Client: The target is a RelE/StbE family mRNA interferase toxin from Candidatus Collierbacteria.

Target sequence: MEIEYPKRFLKAVRNLPLSEQLLLSQKIEIFKNNPQDPKLKTHQLTGKLKHIHSFSLTHSKRVLFVINDSKYIFIAVGSHDQVYR

Starting antibody Fv, with its heavy (HC) and light (LC) chains each numbered sequentially: VH: EVQLQESGPSLVKPSQTLSLTCSVTGDSVSKDRWSWIRKFPGNKLEYMGYINYSGSTTYHPSLKSRISITRDTSKNQYYLQLNSVTTEDTATYYCASQKRGVWGAGTTVTVSS VL: DIVLTQSPATLSVTPGDSVSLSCRASQSVLFGLHWYQQKSHESPRLLIKYARQRESGIPSRFSGSGSGTDFTLSINSVETEDFGMYFCQQSLSSPGTFGGGTKLEIK

Predicted complex (target, then binder):
Amino acid sequence: MEIEYPKRFLKAVRNLPLSEQLLLSQKIEIFKNNPQDPKLKTHQLTGKLKHIHSFSLTHSKRVLFVINDSKYIFIAVGSHDQVYR
Amino acid sequence: EVQLQESGPSLVKPSQTLSLTCSVTGDSVSKDRWSWIRKFPGNKLEYMGYINYSGSTTYHPSLKSRISITRDTSKNQYYLQLNSVTTEDTATYYCASQKRGVWGAGTTVTVSS
Amino acid sequence: DIVLTQSPATLSVTPGDSVSLSCRASQSVLFGLHWYQQKSHESPRLLIKYARQRESGIPSRFSGSGSGTDFTLSINSVETEDFGMYFCQQSLSSPGTFGGGTKLEIK
């Protein structure tokens, strides 16, 4: 498994509270074990965004990622308003 | 309590294949991420790779062409195979549990003619 | 590859001194930075996980700080059993990588 963190994603992470940056680090470890771990609540988006997947960071914030050639690319993090615009 | 023990040869000749076994007690080899890590003379550590819960593997890019990590759930063991060794592969080899943070005691392998 | 640079390479101290060990990452690893201790003839022992969280059973004189690219392991009042090698490890990449280590030795 290979995970990529584009600069744009890392920049968005820096705007999170430090407690959420820590939680993200812990969720990434769970993701490395199993992207479908129930704690992540991973699901594929629908419609024209069907190539995008998400997992839960907090009850109100998610991480968006895509899968390309067996690589996981983390593309966005934030609330629904922040990640779908 | 989880315990890990490495076993295998202490001496391997150049160009041969190094094969090591990690025996796991206290947990199932199918229920964790199991790693191989080596420590070179001079105290440098290298994370060689791992086998995850699904049985899929991830390897250090520099080793990809010659490393294999496998497991046998019936024996509760997992394995390292390193092909075409050179003297630069002389190291202490550790197996480790990611979930438990526990390492084996390590086994020293010398590659020499 | 995420490169971790540890400094200093060797730190000579007297028991009772307080010390700080540095680990710098070539790119952000968020809080995915962990500290290990390895004494002679022993396997590595996890001290601090996620930059700041002391592992169960680790003495309170050990503490971690930092996030992103700059991290510190602090030992308040070094004891004789603390001498040995200290490694940082990042877990953002797959597989993760280790720093080159700092040797803590008696002066």

Consultant: Every structure and outcome here is a computed prediction, with no experiment to confirm it.

Client: How does HC K99L alter the interaction with the target?

Consultant: The predicted interaction is enhanced, and this variant becomes the reference. The lysine in CDR-H3 has no lasting contact, whereas leucine rests against the target's helical E29. That added packing may explain the gain, along with new hydrogen bonds from CDR-H2 to target N33.

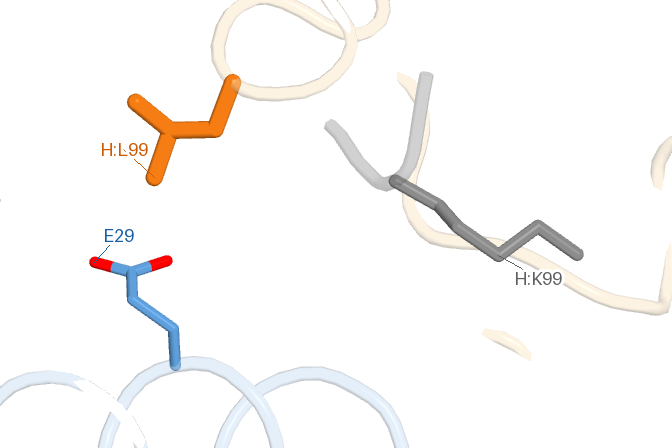
HC K99L beside target E29, with the old binder overlaid on the new pose: old side chain gray, new orange, target blue. In every panel, a dashed line is a polar contact in that particular model; the text goes by what most predictions agree on, which may be fewer bonds.

Client: Is binding impaired by LC G32D?

Consultant: Yes, predicted binding is severely impaired. The CDR-L1 glycine only grazes target S25. Aspartate hydrogen-bonds to it but also approaches target E29, and repulsion between the two acids probably outweighs the bond.

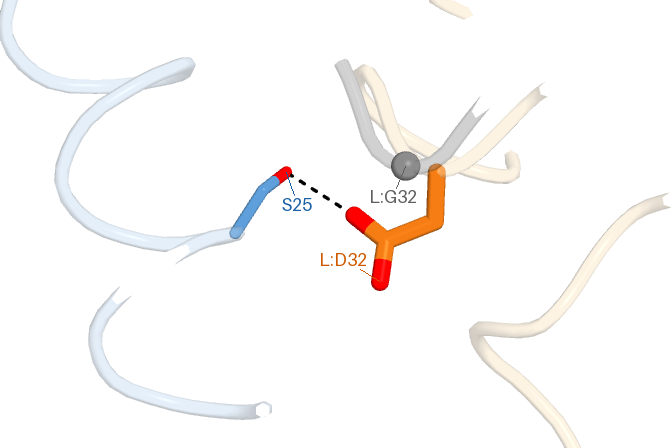
LC G32D beside target S25.

Client: Is the LC F31Y variant a better binder than the reference?

Consultant: No, it is predicted to be much poorer. Phenylalanine lies against L18, Q21 and L22 on a target helix. Tyrosine loses L18 here, so that hydrophobic contact may matter.

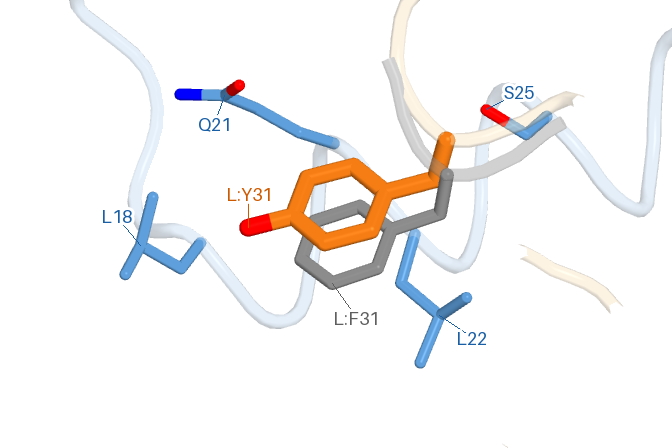
LC F31Y with target L18, Q21, L22 and S25.

Client: Is LC L92S likely to strengthen binding?

Consultant: No, it is expected to weaken it greatly. This CDR-L3 position keeps its backbone hydrogen bond to target Y5, but serine seems too small to replace leucine's packing there. Two CDR-H2 hydrogen bonds also disappear.

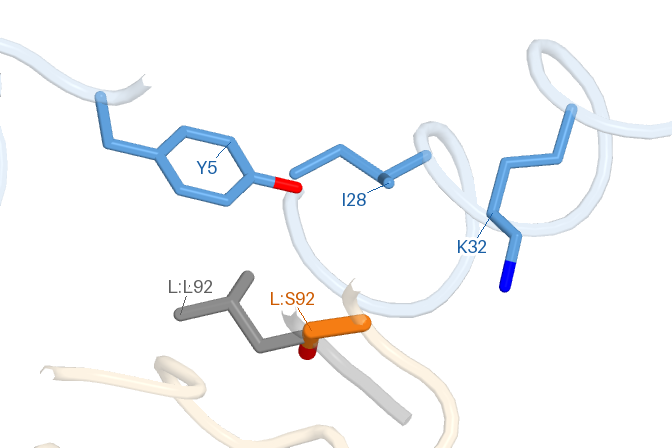
LC L92S with target Y5, I28 and K32.

Client: What does HC T58H do to the interaction?

Consultant: The modelled interaction is diminished. Threonine in CDR-H2 hydrogen-bonds to the backbone of target M1. Histidine instead leans on target M1 and E2, apparently a poor exchange, and HC T57 also loses its bond to M1.

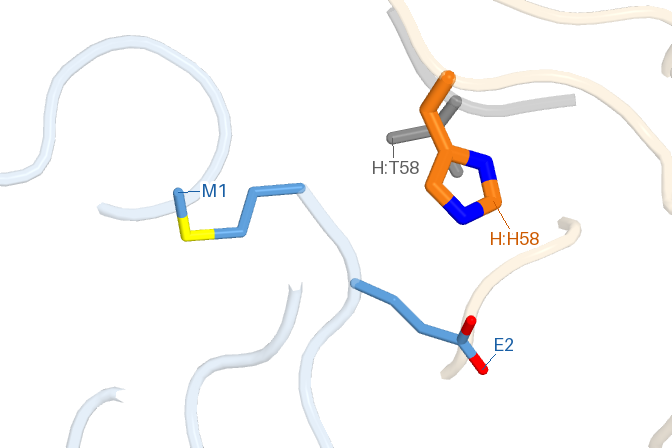
HC T58H with target M1 and E2.

Client: Does HC T58S impair binding?

Consultant: Yes, predicted binding is impaired. Serine retains a hydroxyl yet loses the bond to target M1, although HC Y50 gains one. Threonine's methyl group may help orient its hydroxyl.

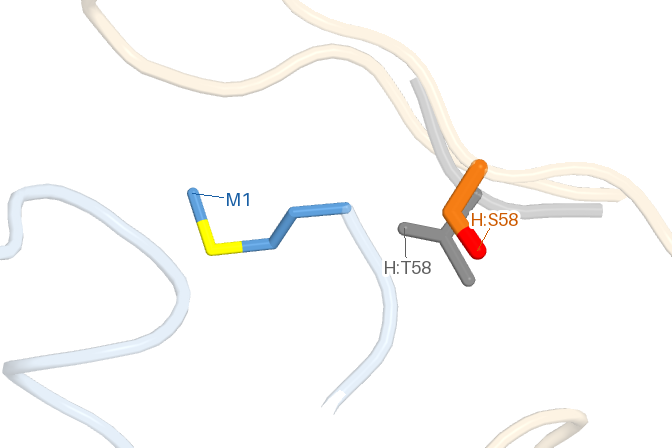
HC T58S beside target M1.

Client: Do HC N52T, HC Y53D, HC T58S and LC F31M together make a better binder?

Consultant: No, a poorer one is predicted. HC T52 loses the bonds to the backbone of target K32 and N33, and HC D53 gives up packing against target N33 and N34. HC S58 no longer bonds to target M1, and LC M31 misses target L18. Any of these could contribute.

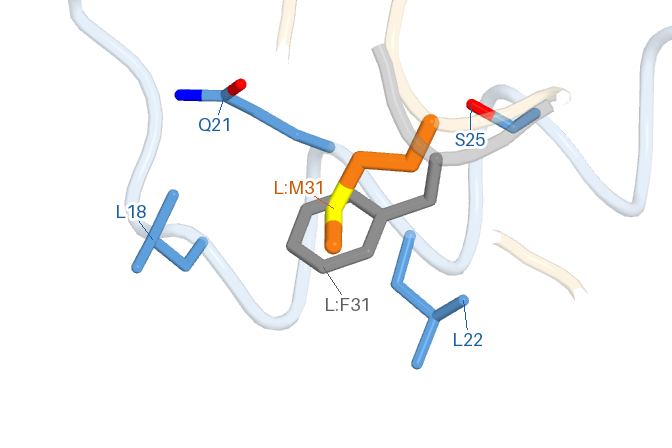
LC F31M with target L18, Q21, L22 and S25.

Client: Is HC Y53H likely to strengthen binding?

Consultant: No, it is expected to weaken it. Both rings sit against the target's loop residues N33 and N34, and histidine even adds a backbone bond, so the contacts do not explain the decline.

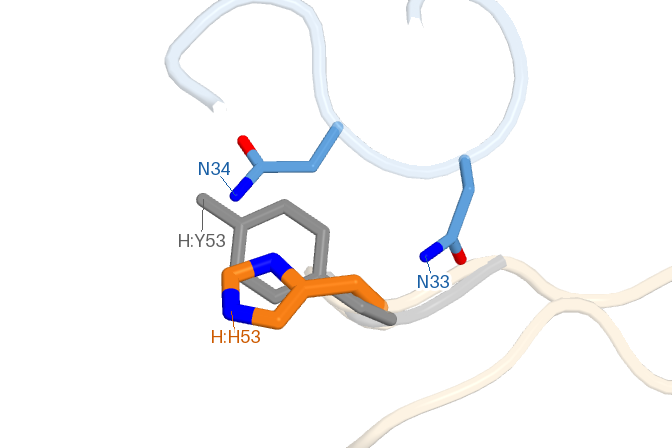
HC Y53H with target N33 and N34.

Client: How does LC L92F alter the interaction?

Consultant: The computed interaction is enhanced, making this the new reference. Phenylalanine keeps leucine's contacts with target Y5 and also reaches target L10 and I28. Taken with the serine variant, this suggests that the hydrophobic patch rewards a large nonpolar side chain.

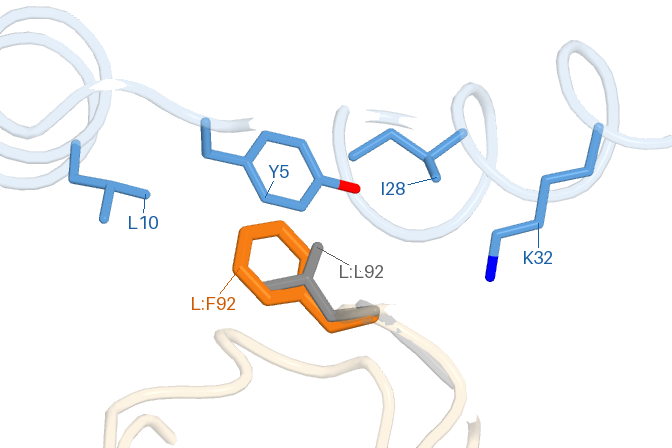
LC L92F with target Y5, L10, I28 and K32.

Client: Is binding impaired by LC Q53M?

Consultant: No, predicted binding is preserved, and the reference stays. Either side chain at this CDR-L2 position merely brushes target L22 and Q26.

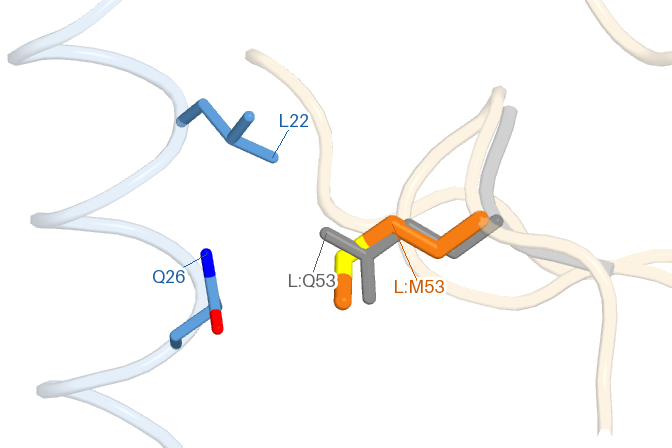
LC Q53M with target L22 and Q26.

Client: Is a variant with HC D32N, LC F31Y, LC S93F and LC G96D better than the reference?

Consultant: Yes, it is the better binder in the prediction, and all four mutations carry forward. LC F93 packs against target Y5 and L10, where serine hardly reaches Y5. LC D96 forms a salt bridge with target K32, where glycine has no stable contact. HC N32, like the aspartate, only skims target N33. LC Y31, harmful alone earlier, keeps its contact with target L18 here. The new packing and charge pair are plausible causes, but no mutation can be credited individually.

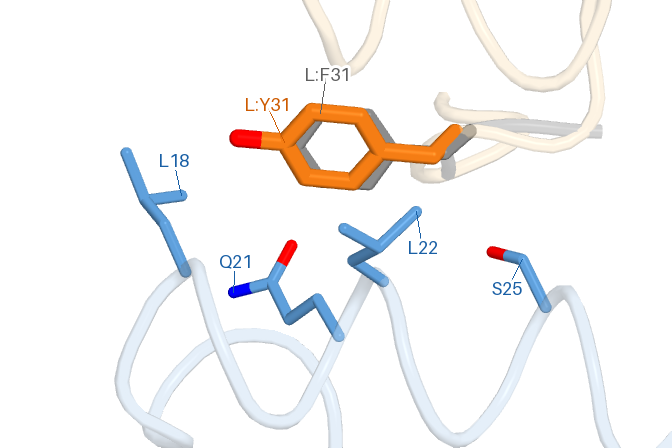
LC F31Y with target L18, Q21, L22 and S25.

Client: Are HC R33D, LC Y31F, LC Q53E and LC F92L together likely to strengthen binding?

Consultant: No, they are predicted to weaken it sharply. In CDR-H1, arginine's salt bridge with target E29 gives way to an acid facing an acid. LC L92 also loses target L10. Both changes are plausible causes, since LC F31 keeps tyrosine's contacts and LC E53 remains peripheral.

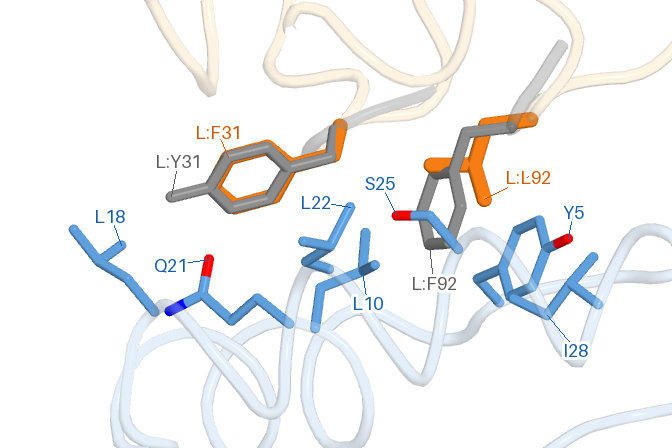
LC Y31F and LC F92L with target Y5, L10, L18, Q21, L22, S25 and I28.

Client: How does HC Y53I change the interaction?

Consultant: The modelled interaction is essentially unaltered, so the reference keeps tyrosine. Isoleucine also lies against target N33 and N34 and retains the bond between backbones, suggesting that a ring is not essential.

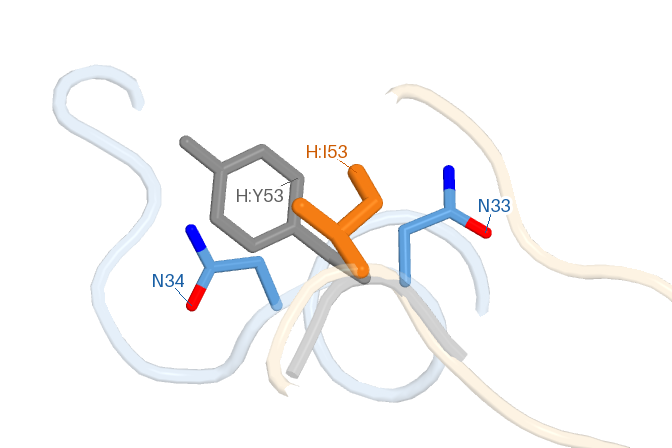
HC Y53I with target N33 and N34.

Client: Does LC Q27L impair binding?

Consultant: No, computed binding is preserved, though the mutation is not kept. The CDR-L1 glutamine scarcely meets target L10 and leucine makes no persistent contact, so little seems at stake.

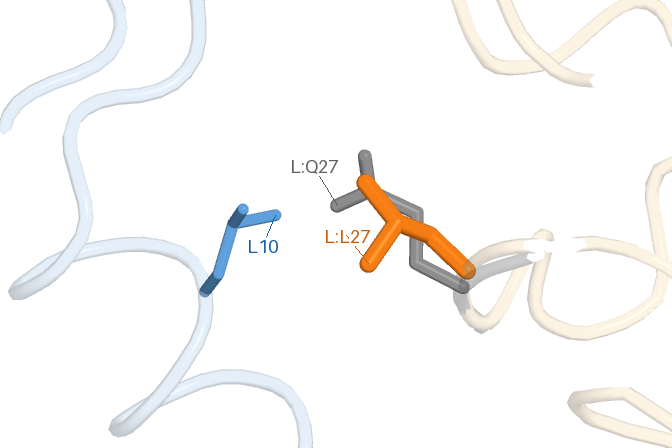
LC Q27L with target L10.

Client: Do HC N52Y, HC S56L, LC S91Y and LC F93Y give a better binder than the reference?

Consultant: No, the two are predicted to be on par, and the reference stands. LC Y91 trades serine's hydrogen bond to target E29 for packing there and a bond to the backbone of target S25. HC Y52 loses the bonds to target K32 and N33, LC Y93 loses target L10, and HC L56 stays marginal. Target E29 also loses its salt bridge with HC R33 but gains a bond from LC H34. Gains and losses may cancel.

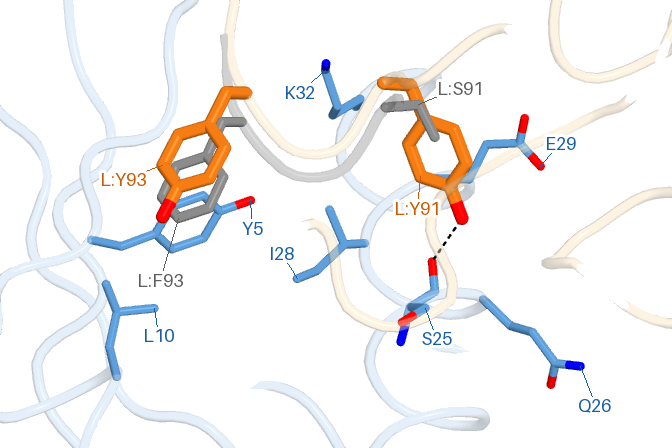
LC S91Y and LC F93Y with target Y5, L10, S25, Q26, I28, E29 and K32.

Client: Is combining HC Y53K, HC L99I, LC Y31L and LC S91E likely to strengthen binding?

Consultant: No, much weaker binding is expected. LC E91 replaces a hydrogen bond to target E29 with a nearby like charge, while LC L31 loses target Q21 and S25. Both HC mutations keep their contacts, so suspicion falls on the LC pair, though neither is isolated.

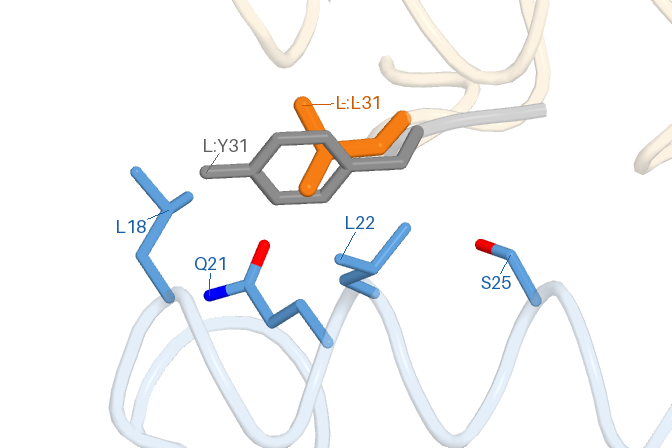
LC Y31L with target L18, Q21, L22 and S25.

Client: How do HC T58I, LC Y31H, LC Y50H and LC S91I alter the interaction?

Consultant: The predicted interaction is greatly diminished. HC I58, LC H31 and LC I91 lose hydrogen bonds to target M1, S25 and E29, respectively. LC H50 no longer reaches target E29, and neither does HC L99. These losses may add up.

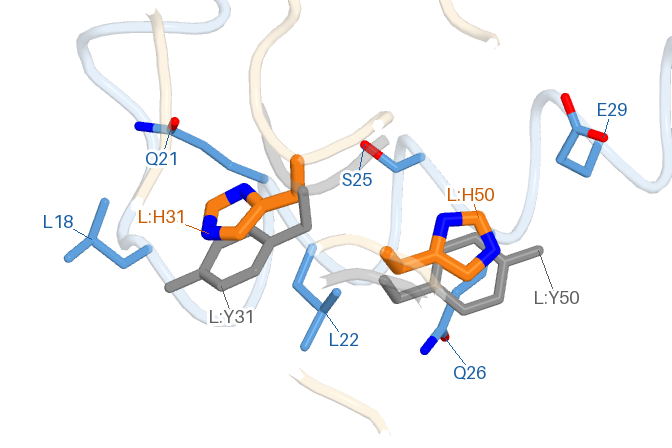
LC Y50H and LC Y31H with target L18, Q21, L22, S25, Q26 and E29.

Client: Which design is best overall?

Consultant: The one carrying HC D32N and K99L with LC F31Y, L92F, S93F and G96D. It is predicted to bind far better than the start, with a confidently modelled interface.

Its sequence: VH: EVQLQESGPSLVKPSQTLSLTCSVTGDSVSKNRWSWIRKFPGNKLEYMGYINYSGSTTYHPSLKSRISITRDTSKNQYYLQLNSVTTEDTATYYCASQLRGVWGAGTTVTVSS VL: DIVLTQSPATLSVTPGDSVSLSCRASQSVLYGLHWYQQKSHESPRLLIKYARQRESGIPSRFSGSGSGTDFTLSINSVETEDFGMYFCQQSFFSPDTFGGGTKLEIK

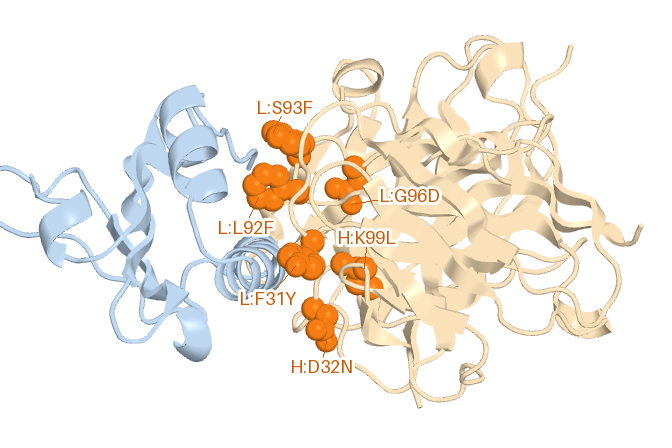
The final complex, with the target pale blue, the binder pale orange and side chains that differ from the start as orange spheres.

Client: What does this target want from a binder?

Consultant: The predictions favor large hydrophobic side chains over target Y5, L10 and I28: phenylalanine at LC 92 and, less certainly, LC 93. Around target E29 they favor leucine at HC 99 and keeping HC R33, LC Y50 and LC S91. An acid at LC 96 complements target K32, though its support comes only from a combination.

LC 31 appears to need an aromatic ring that reaches target L18, with tyrosine's success depending on context. HC 58 does best as threonine, bonded to target M1, while HC 53 accepts tyrosine or isoleucine against target N33 and N34.

The predictions disfavor serine at LC 92 or HC 58, and histidine at HC 53 or HC 58. Above all, they warn against acids near target E29: every variant placing one there, at LC 32, LC 91 or HC 33, fares far worse.